Researcher: How does a binder grip a surface that mixes greasy methionines with charged side chains that prefer water? That is the problem at this site on a blue (type 1) copper domain-containing protein from Alphaproteobacteria.

The target is: MKPSRRQTLFLMGATAAAGLTAGPALAGSKTIVQVSMWDRGTDAMSSFDMTKPIMLGTKGVAYKDSAPMGFTANKYVIPSGQVEFVVTNTSSVMEHEMLVIPIKDVTRPLPYNKDEARLDEDAAGSLGEVSETEPGGTGRVTLSLKPGTYMLTCNIAGHYAMGMWTLITVI

The starting nanobody, numbered sequentially, is: EVQLVESGGGLVQAGGSLRLSCAASGSTVRGNSVGWYRQAPGKQRVVVASIFSRGSTYYSNSVKGRFTISRDNAKNTVYLQMNSLKPEDTAVYYCWLFDPFIGFYWGQGTQVTVSS

Modeller: Every structure and binding change here is a computational prediction, not an observation. Mutated residues belong to the binder, and the residues they touch to the target.

Researcher: Phe98 in CDR3 rests against Met94, Gly158, His159 and Met162. Does Phe98 to Tyr reduce affinity?

Modeller: Yes, predicted affinity falls sharply, and no reliable pose emerges. The added hydroxyl may be crowded, or stranded without a partner, in this largely nonpolar patch.

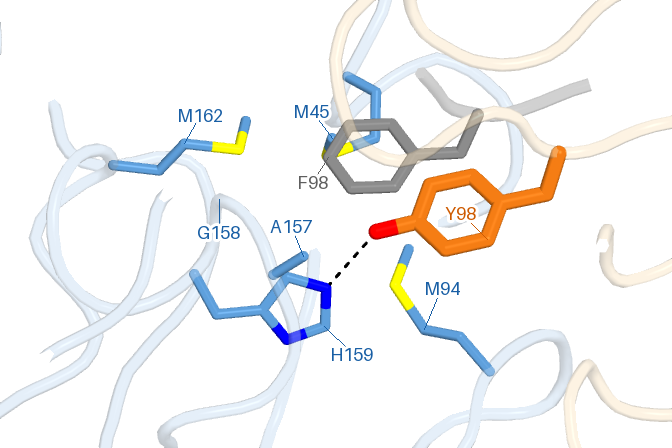
Phe98 to Tyr near Met94, His159 and Met162, with the old side chain gray, the new orange and target residues blue. Each close-up shows one of several predicted models, with close polar atoms joined by dashes; only those that persist from model to model count as bonds in the text.

Researcher: In CDR2, Phe52 touches Met94 and Glu95, and Tyr58 touches Glu134 and Pro135; CDR3's Pro100 meets Ala117 and Ala157. Is binding diminished with Phe52 to Lys, Tyr58 to Ile and Pro100 to Ser?

Modeller: Yes, greatly, and the predicted placement becomes uncertain. Losing two aromatic rings and a rigid proline together leaves the cause unresolved.

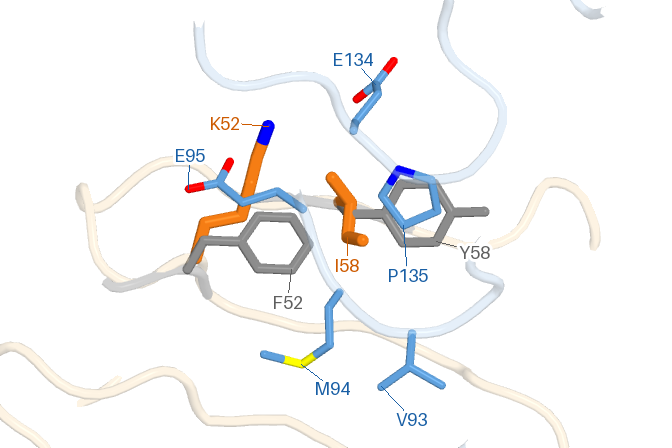
Phe52 to Lys and Tyr58 to Ile, overlaid on the earlier pose near Met94 and Pro135.

Researcher: CDR3's Gly103 grazes Met50, while Phe104 covers helical Thr42, Met45 and Ser46. What do you expect from Tyr58 to Met, Gly103 to Met and Phe104 to Ser?

Modeller: Binding is likely much impaired, with no dependable pose. Replacing glycine may strain the loop, but that mutation isn't isolated.

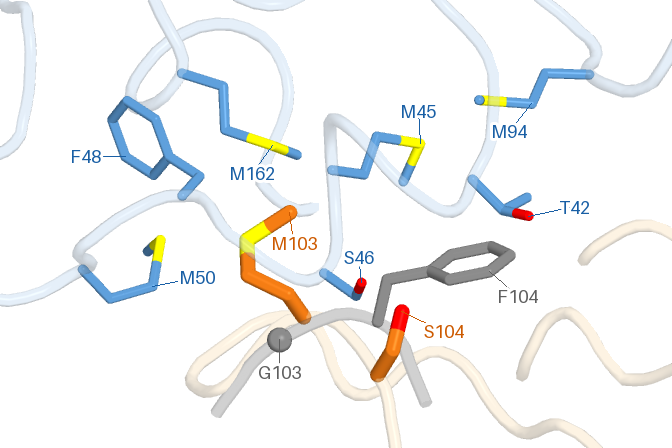
Phe104 to Ser and Gly103 to Met near Met45, Ser46 and Met50.

Researcher: Would you keep or drop Phe104 to Ala alone, at that same helix?

Modeller: Keep it; predicted binding improves greatly, making this the current lead. Ala104 touches only Ser46, but the binder's Trp96 trades Val93 for Thr42 and Met45, and its Arg54 hydrogen-bonds to Asn155's backbone. The bulky ring probably kept the helix from settling against Trp96. The gain comes despite binder Arg45 losing its salt bridge to Asp43.

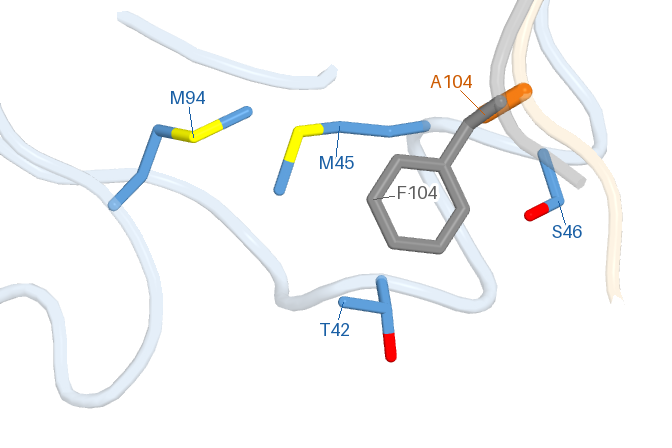
Phe104 to Ala beside Thr42, Met45 and Ser46.

Researcher: Tyr58 now contacts Pro135, and Phe98 contacts Gly158 and Met162. If I drop Tyr58 to Ile with Phe98 to Ile, do I miss a better binder?

Modeller: No, computed binding declines steeply, without a credible pose. Branched isoleucine may fill the space of a flat ring poorly at either position.

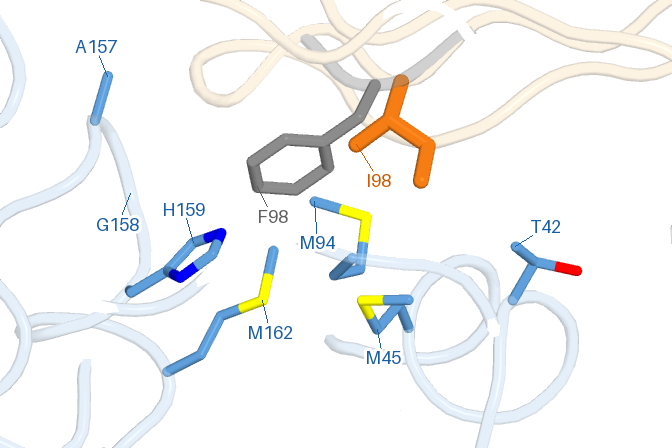
Phe98 to Ile near Gly158, His159 and Met162.

Researcher: Phe52 lies against Met94, Glu95 and Pro135, and Ala104 against Ser46. How do Phe52 to Val and Ala104 to Gln alter recognition?

Modeller: Predicted recognition worsens greatly, leaving the pose unsettled. Valine may be too short, or glutamine may crowd the helix again.

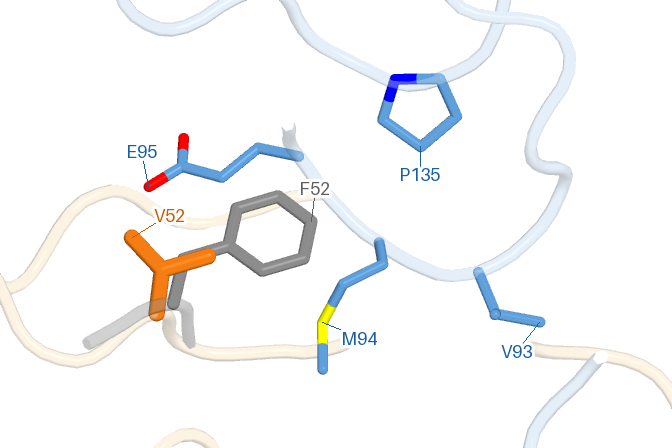
Phe52 to Val, overlaid on the earlier pose near Met94, Glu95 and Pro135.

Researcher: CDR2's Arg54 pairs with Glu97 and Glu132 but sits near the target's Arg5, Arg6 and Arg118; CDR3's Tyr105 skims Ser46. Do Phe52 to Ile, Arg54 to Asp and Tyr105 to Leu reduce affinity?

Modeller: Yes, modelled affinity drops heavily, and no clear pose remains. Aspartate could be repelled by the glutamates, though the lost rings may also matter.

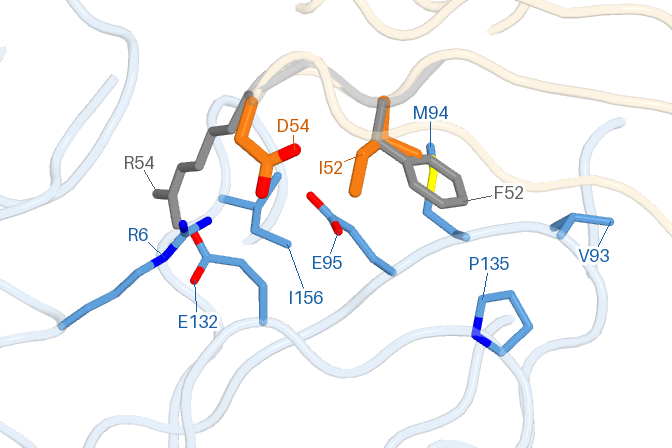
Arg54 to Asp and Phe52 to Ile, overlaid on the earlier pose near Arg6, Met94 and Glu132.

Researcher: Ser33 in CDR1 touches Met94. Is binding diminished by Ser33 to Arg?

Modeller: Yes, severely, in the prediction. Arg33 keeps Met94 and hydrogen-bonds to Val93's backbone, but the binder's Arg54 and Ser56 lose their hydrogen bonds to Asn155 and Glu95. The long side chain seemingly displaces CDR2, so one new bond is a poor trade.

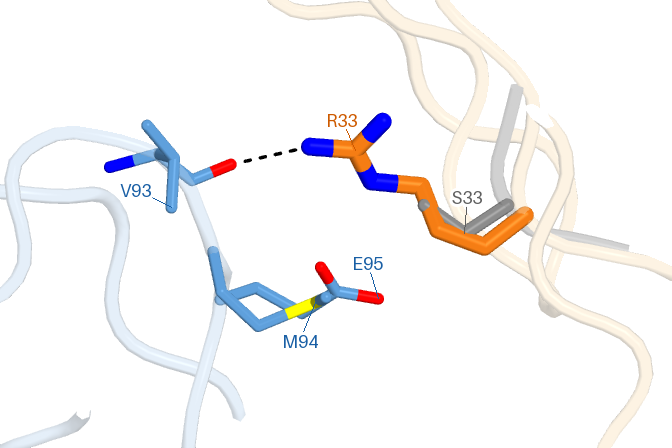
Ser33 to Arg beside Val93, Met94 and Glu95.

Researcher: Tyr58 meets Pro135, Pro100 meets Ala117 and Ala157, and Gly103 brushes Met50. What is the outlook for Tyr58 to Arg, Pro100 to Val and Gly103 to Ser?

Modeller: Likely far weaker than the current lead, with no trustworthy placement. Proline and glycine have unusual backbone preferences, so replacing both may reshape CDR3.

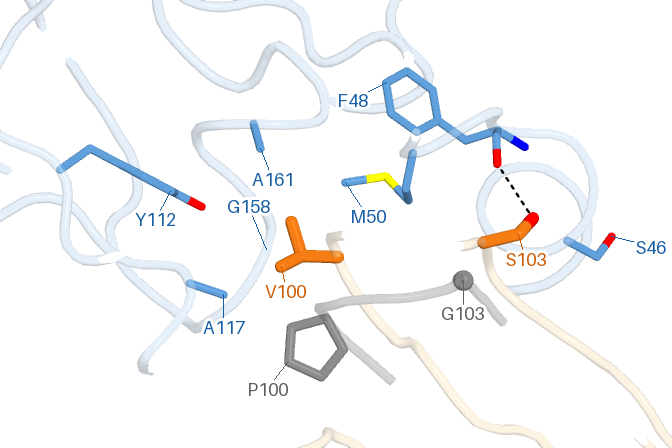
Pro100 to Val and Gly103 to Ser near Met50, Ala117 and Gly158.

Researcher: Phe98 meets Gly158 and Met162, while CDR3's Phe101 lies along Asp115, Glu116 and Ala117. Keep or drop Phe98 to Val with Phe101 to Met?

Modeller: Drop it; expected binding suffers badly and the pose is unresolved. Valine may leave a gap at 98, though the methionine could contribute.

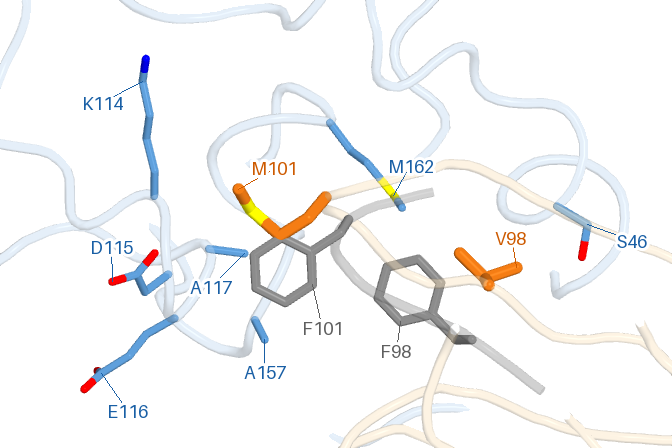
Phe101 to Met and Phe98 to Val near Asp115, Ala117 and Met162.

Researcher: Arg54 sits among mixed charges, CDR2's Ser56 hydrogen-bonds to Glu95, and Phe101 lines the Asp115 loop. Would skipping Arg54 to Ser, Ser56 to Arg and Phe101 to His mean missing a better binder?

Modeller: Yes, this candidate is predicted to bind better and becomes the current lead. Ser54 hydrogen-bonds to Glu95, Arg56 forms salt bridges with Glu95 and Glu134, and His101 hydrogen-bonds to the backbone of Lys114 and Asp115. Moving the positive charge away from the target's arginines plausibly helps, as may a polar ring on a polar loop, but their shares are unknown.

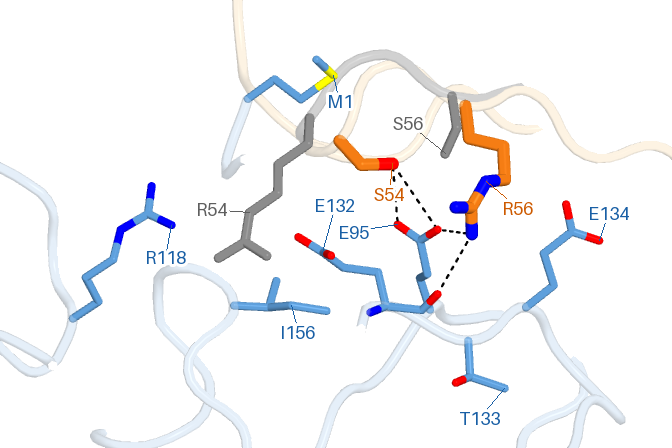
Arg54 to Ser and Ser56 to Arg near Glu95, Arg118 and Glu134.

Researcher: Phe52 still covers Met94, Arg56 holds those glutamates, and Phe98 touches Met45, Gly158 and Met162. How do Phe52 to Tyr, Arg56 to Asn and Phe98 to Glu alter recognition?

Modeller: Modelled recognition deteriorates sharply, with no convincing pose. Burying a charge among methionines is usually costly, and asparagine cannot form salt bridges; either could explain it.

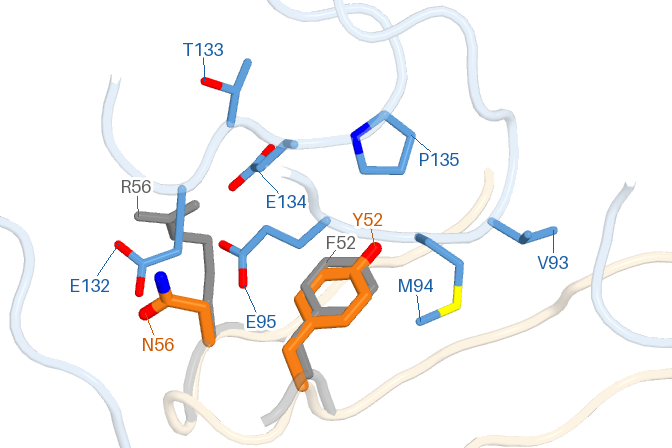
Phe52 to Tyr and Arg56 to Asn, overlaid on the earlier pose near Met94, Glu95 and Glu134.

Researcher: CDR2's Ser53 grazes Ile156, Tyr58 touches Pro135, and Ala104 touches Met45 and Ser46. Do Ser53 to Asn, Tyr58 to Phe and Ala104 to Val reduce affinity?

Modeller: Yes, predicted affinity decreases. Asn53 packs against Ile156, Phe58 retains Pro135, and Val104 adds Thr42. However, the binder's Trp96 loses Met45 and its hydrogen bond to Ser46, and its Trp106 loses one to Asp43. Extra bulk at 104 may push the helix away, although it isn't tested alone.

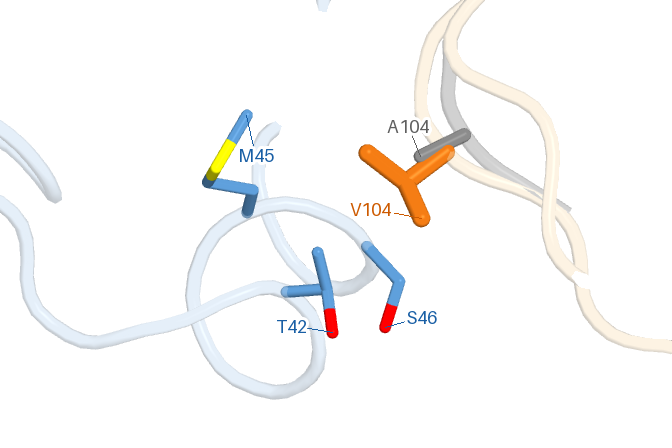
Ala104 to Val beside Thr42, Met45 and Ser46.

Researcher: Ser33 now only brushes Met94, as CDR3's Ile102 does Met50. Is binding diminished by Ser33 to Arg with Ile102 to Val?

Modeller: Yes, computed binding is much weaker, with no secure pose. Arginine is the likelier cause, given its earlier effect alone.

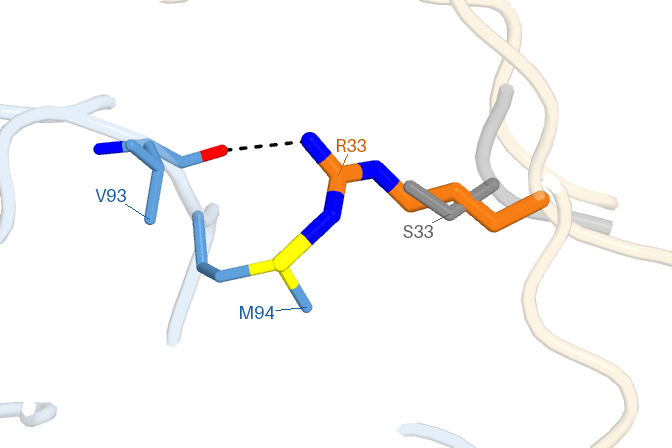
Ser33 to Arg near Val93 and Met94.

Researcher: With Phe52 on Met94, Arg56 on its glutamates and Gly103 near Met50, what do you expect from Phe52 to Tyr, Arg56 to Ala and Gly103 to Ser?

Modeller: Likely a large loss, and the placement is uncertain. Alanine cannot pair with the glutamates, but the other mutations may share responsibility.

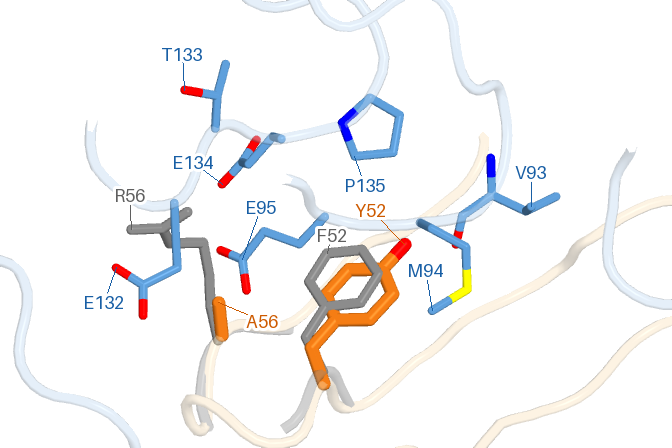
Phe52 to Tyr and Arg56 to Ala, overlaid on the earlier pose near Glu95 and Glu134.

Researcher: Phe52 spans Met94, Glu95 and Pro135, while Tyr105 hardly reaches Ser46. Keep or drop Phe52 to Val with Tyr105 to Trp?

Modeller: Drop it; predicted binding suffers greatly. Val52 retains only Glu95, and Trp105 stays peripheral. The binder's Arg56 gains a salt bridge to Glu132 and its Tyr58 a hydrogen bond to Glu95, but these apparently cannot replace the lost nonpolar packing.

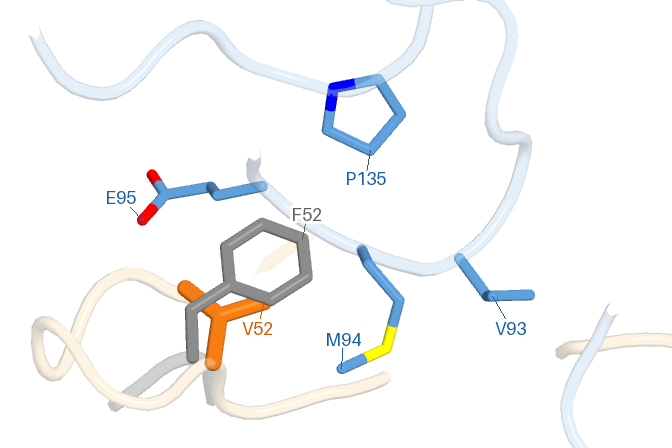
Phe52 to Val near Met94, Glu95 and Pro135.

Researcher: Tyr58 rests on Pro135, and Ile102 skims Met50. Would dropping Tyr58 to Arg with Ile102 to Leu cost me a better binder?

Modeller: Yes, expected binding improves, so this becomes the current lead. Both replacements keep the old contacts, while the binder's Phe98 adds Met69, Met94 and His159, and its Pro100 loses Ala117. Arginine may suit the nearby acidic surface, but it shows no salt bridge, and the contacts don't reveal which mutation helps.

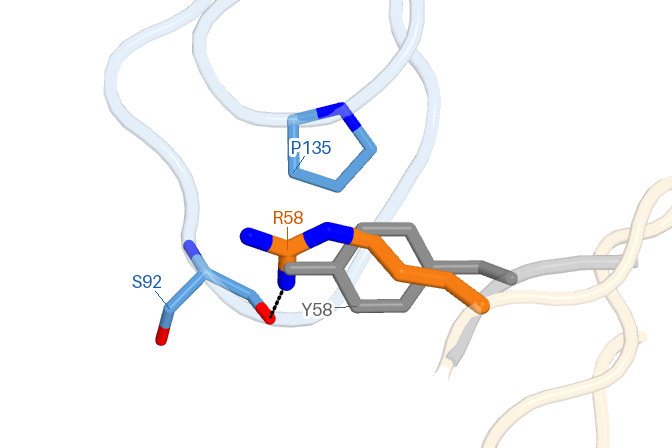
Tyr58 to Arg near Ser92 and Pro135.

Researcher: Phe52 covers Met94, Ser54 bonds to Glu95, and Gly103 grazes Met50 and Met162. How do Phe52 to Gln, Ser54 to Leu and Gly103 to Leu alter recognition?

Modeller: Predicted recognition is far worse, with no reliable pose. A ring, a hydrogen-bonding hydroxyl and glycine's flexibility all disappear, and any could matter.

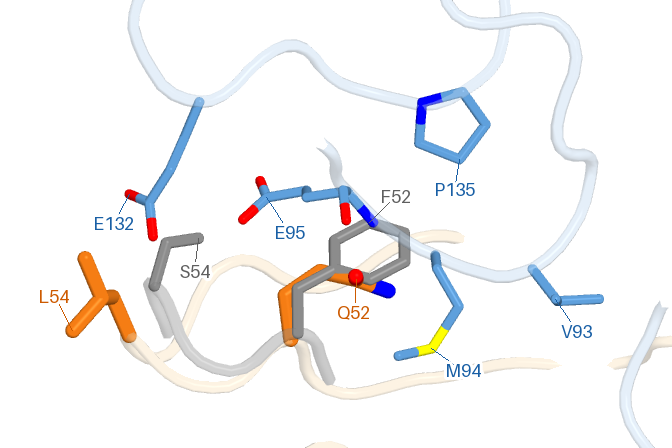
Phe52 to Gln and Ser54 to Leu, overlaid on the earlier pose near Met94 and Glu95.

Researcher: Which design is best overall, and what does this target want?

Modeller: The current lead, with a confidently modelled interface and far better predicted binding than the start. It carries Arg54 to Ser, Ser56 to Arg, Tyr58 to Arg, Phe101 to His, Ile102 to Leu and Phe104 to Ala.

Its sequence is: EVQLVESGGGLVQAGGSLRLSCAASGSTVRGNSVGWYRQAPGKQRVVVASIFSSGRTRYSNSVKGRFTISRDNAKNTVYLQMNSLKPEDTAVYYCWLFDPHLGAYWGQGTQVTVSS

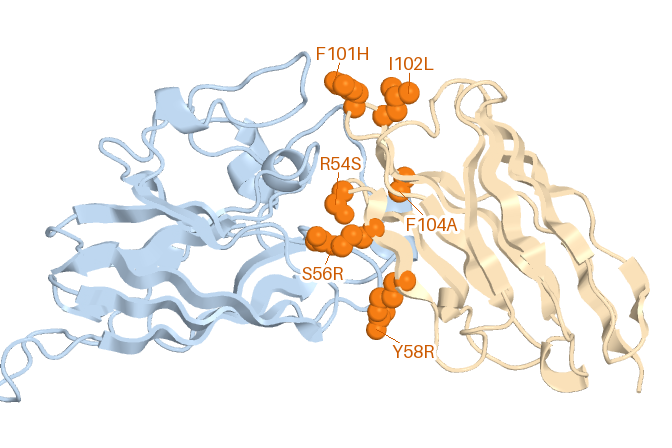
The final complex, target pale blue and binder pale orange, with side chains changed from the start as orange spheres.

Modeller: The predictions favor an aromatic core on the binder: Phe98 among the target's methionines, Phe52 over Met94 and Pro135, and Trp96 and Trp106 against the helix around Thr42, with a small alanine at 104 leaving room. Around that core they favor polar partners, supported only in combination: Ser54 and Arg56 for the target's glutamates, and His101 for its loop backbone. Binder position 58 accepts arginine against Pro135.

They argue against arginine at 33, even an added hydroxyl at 98, and bulk at 104. Replacing Phe52, Pro100 or Gly103 also looks risky, though those mutations always come with others.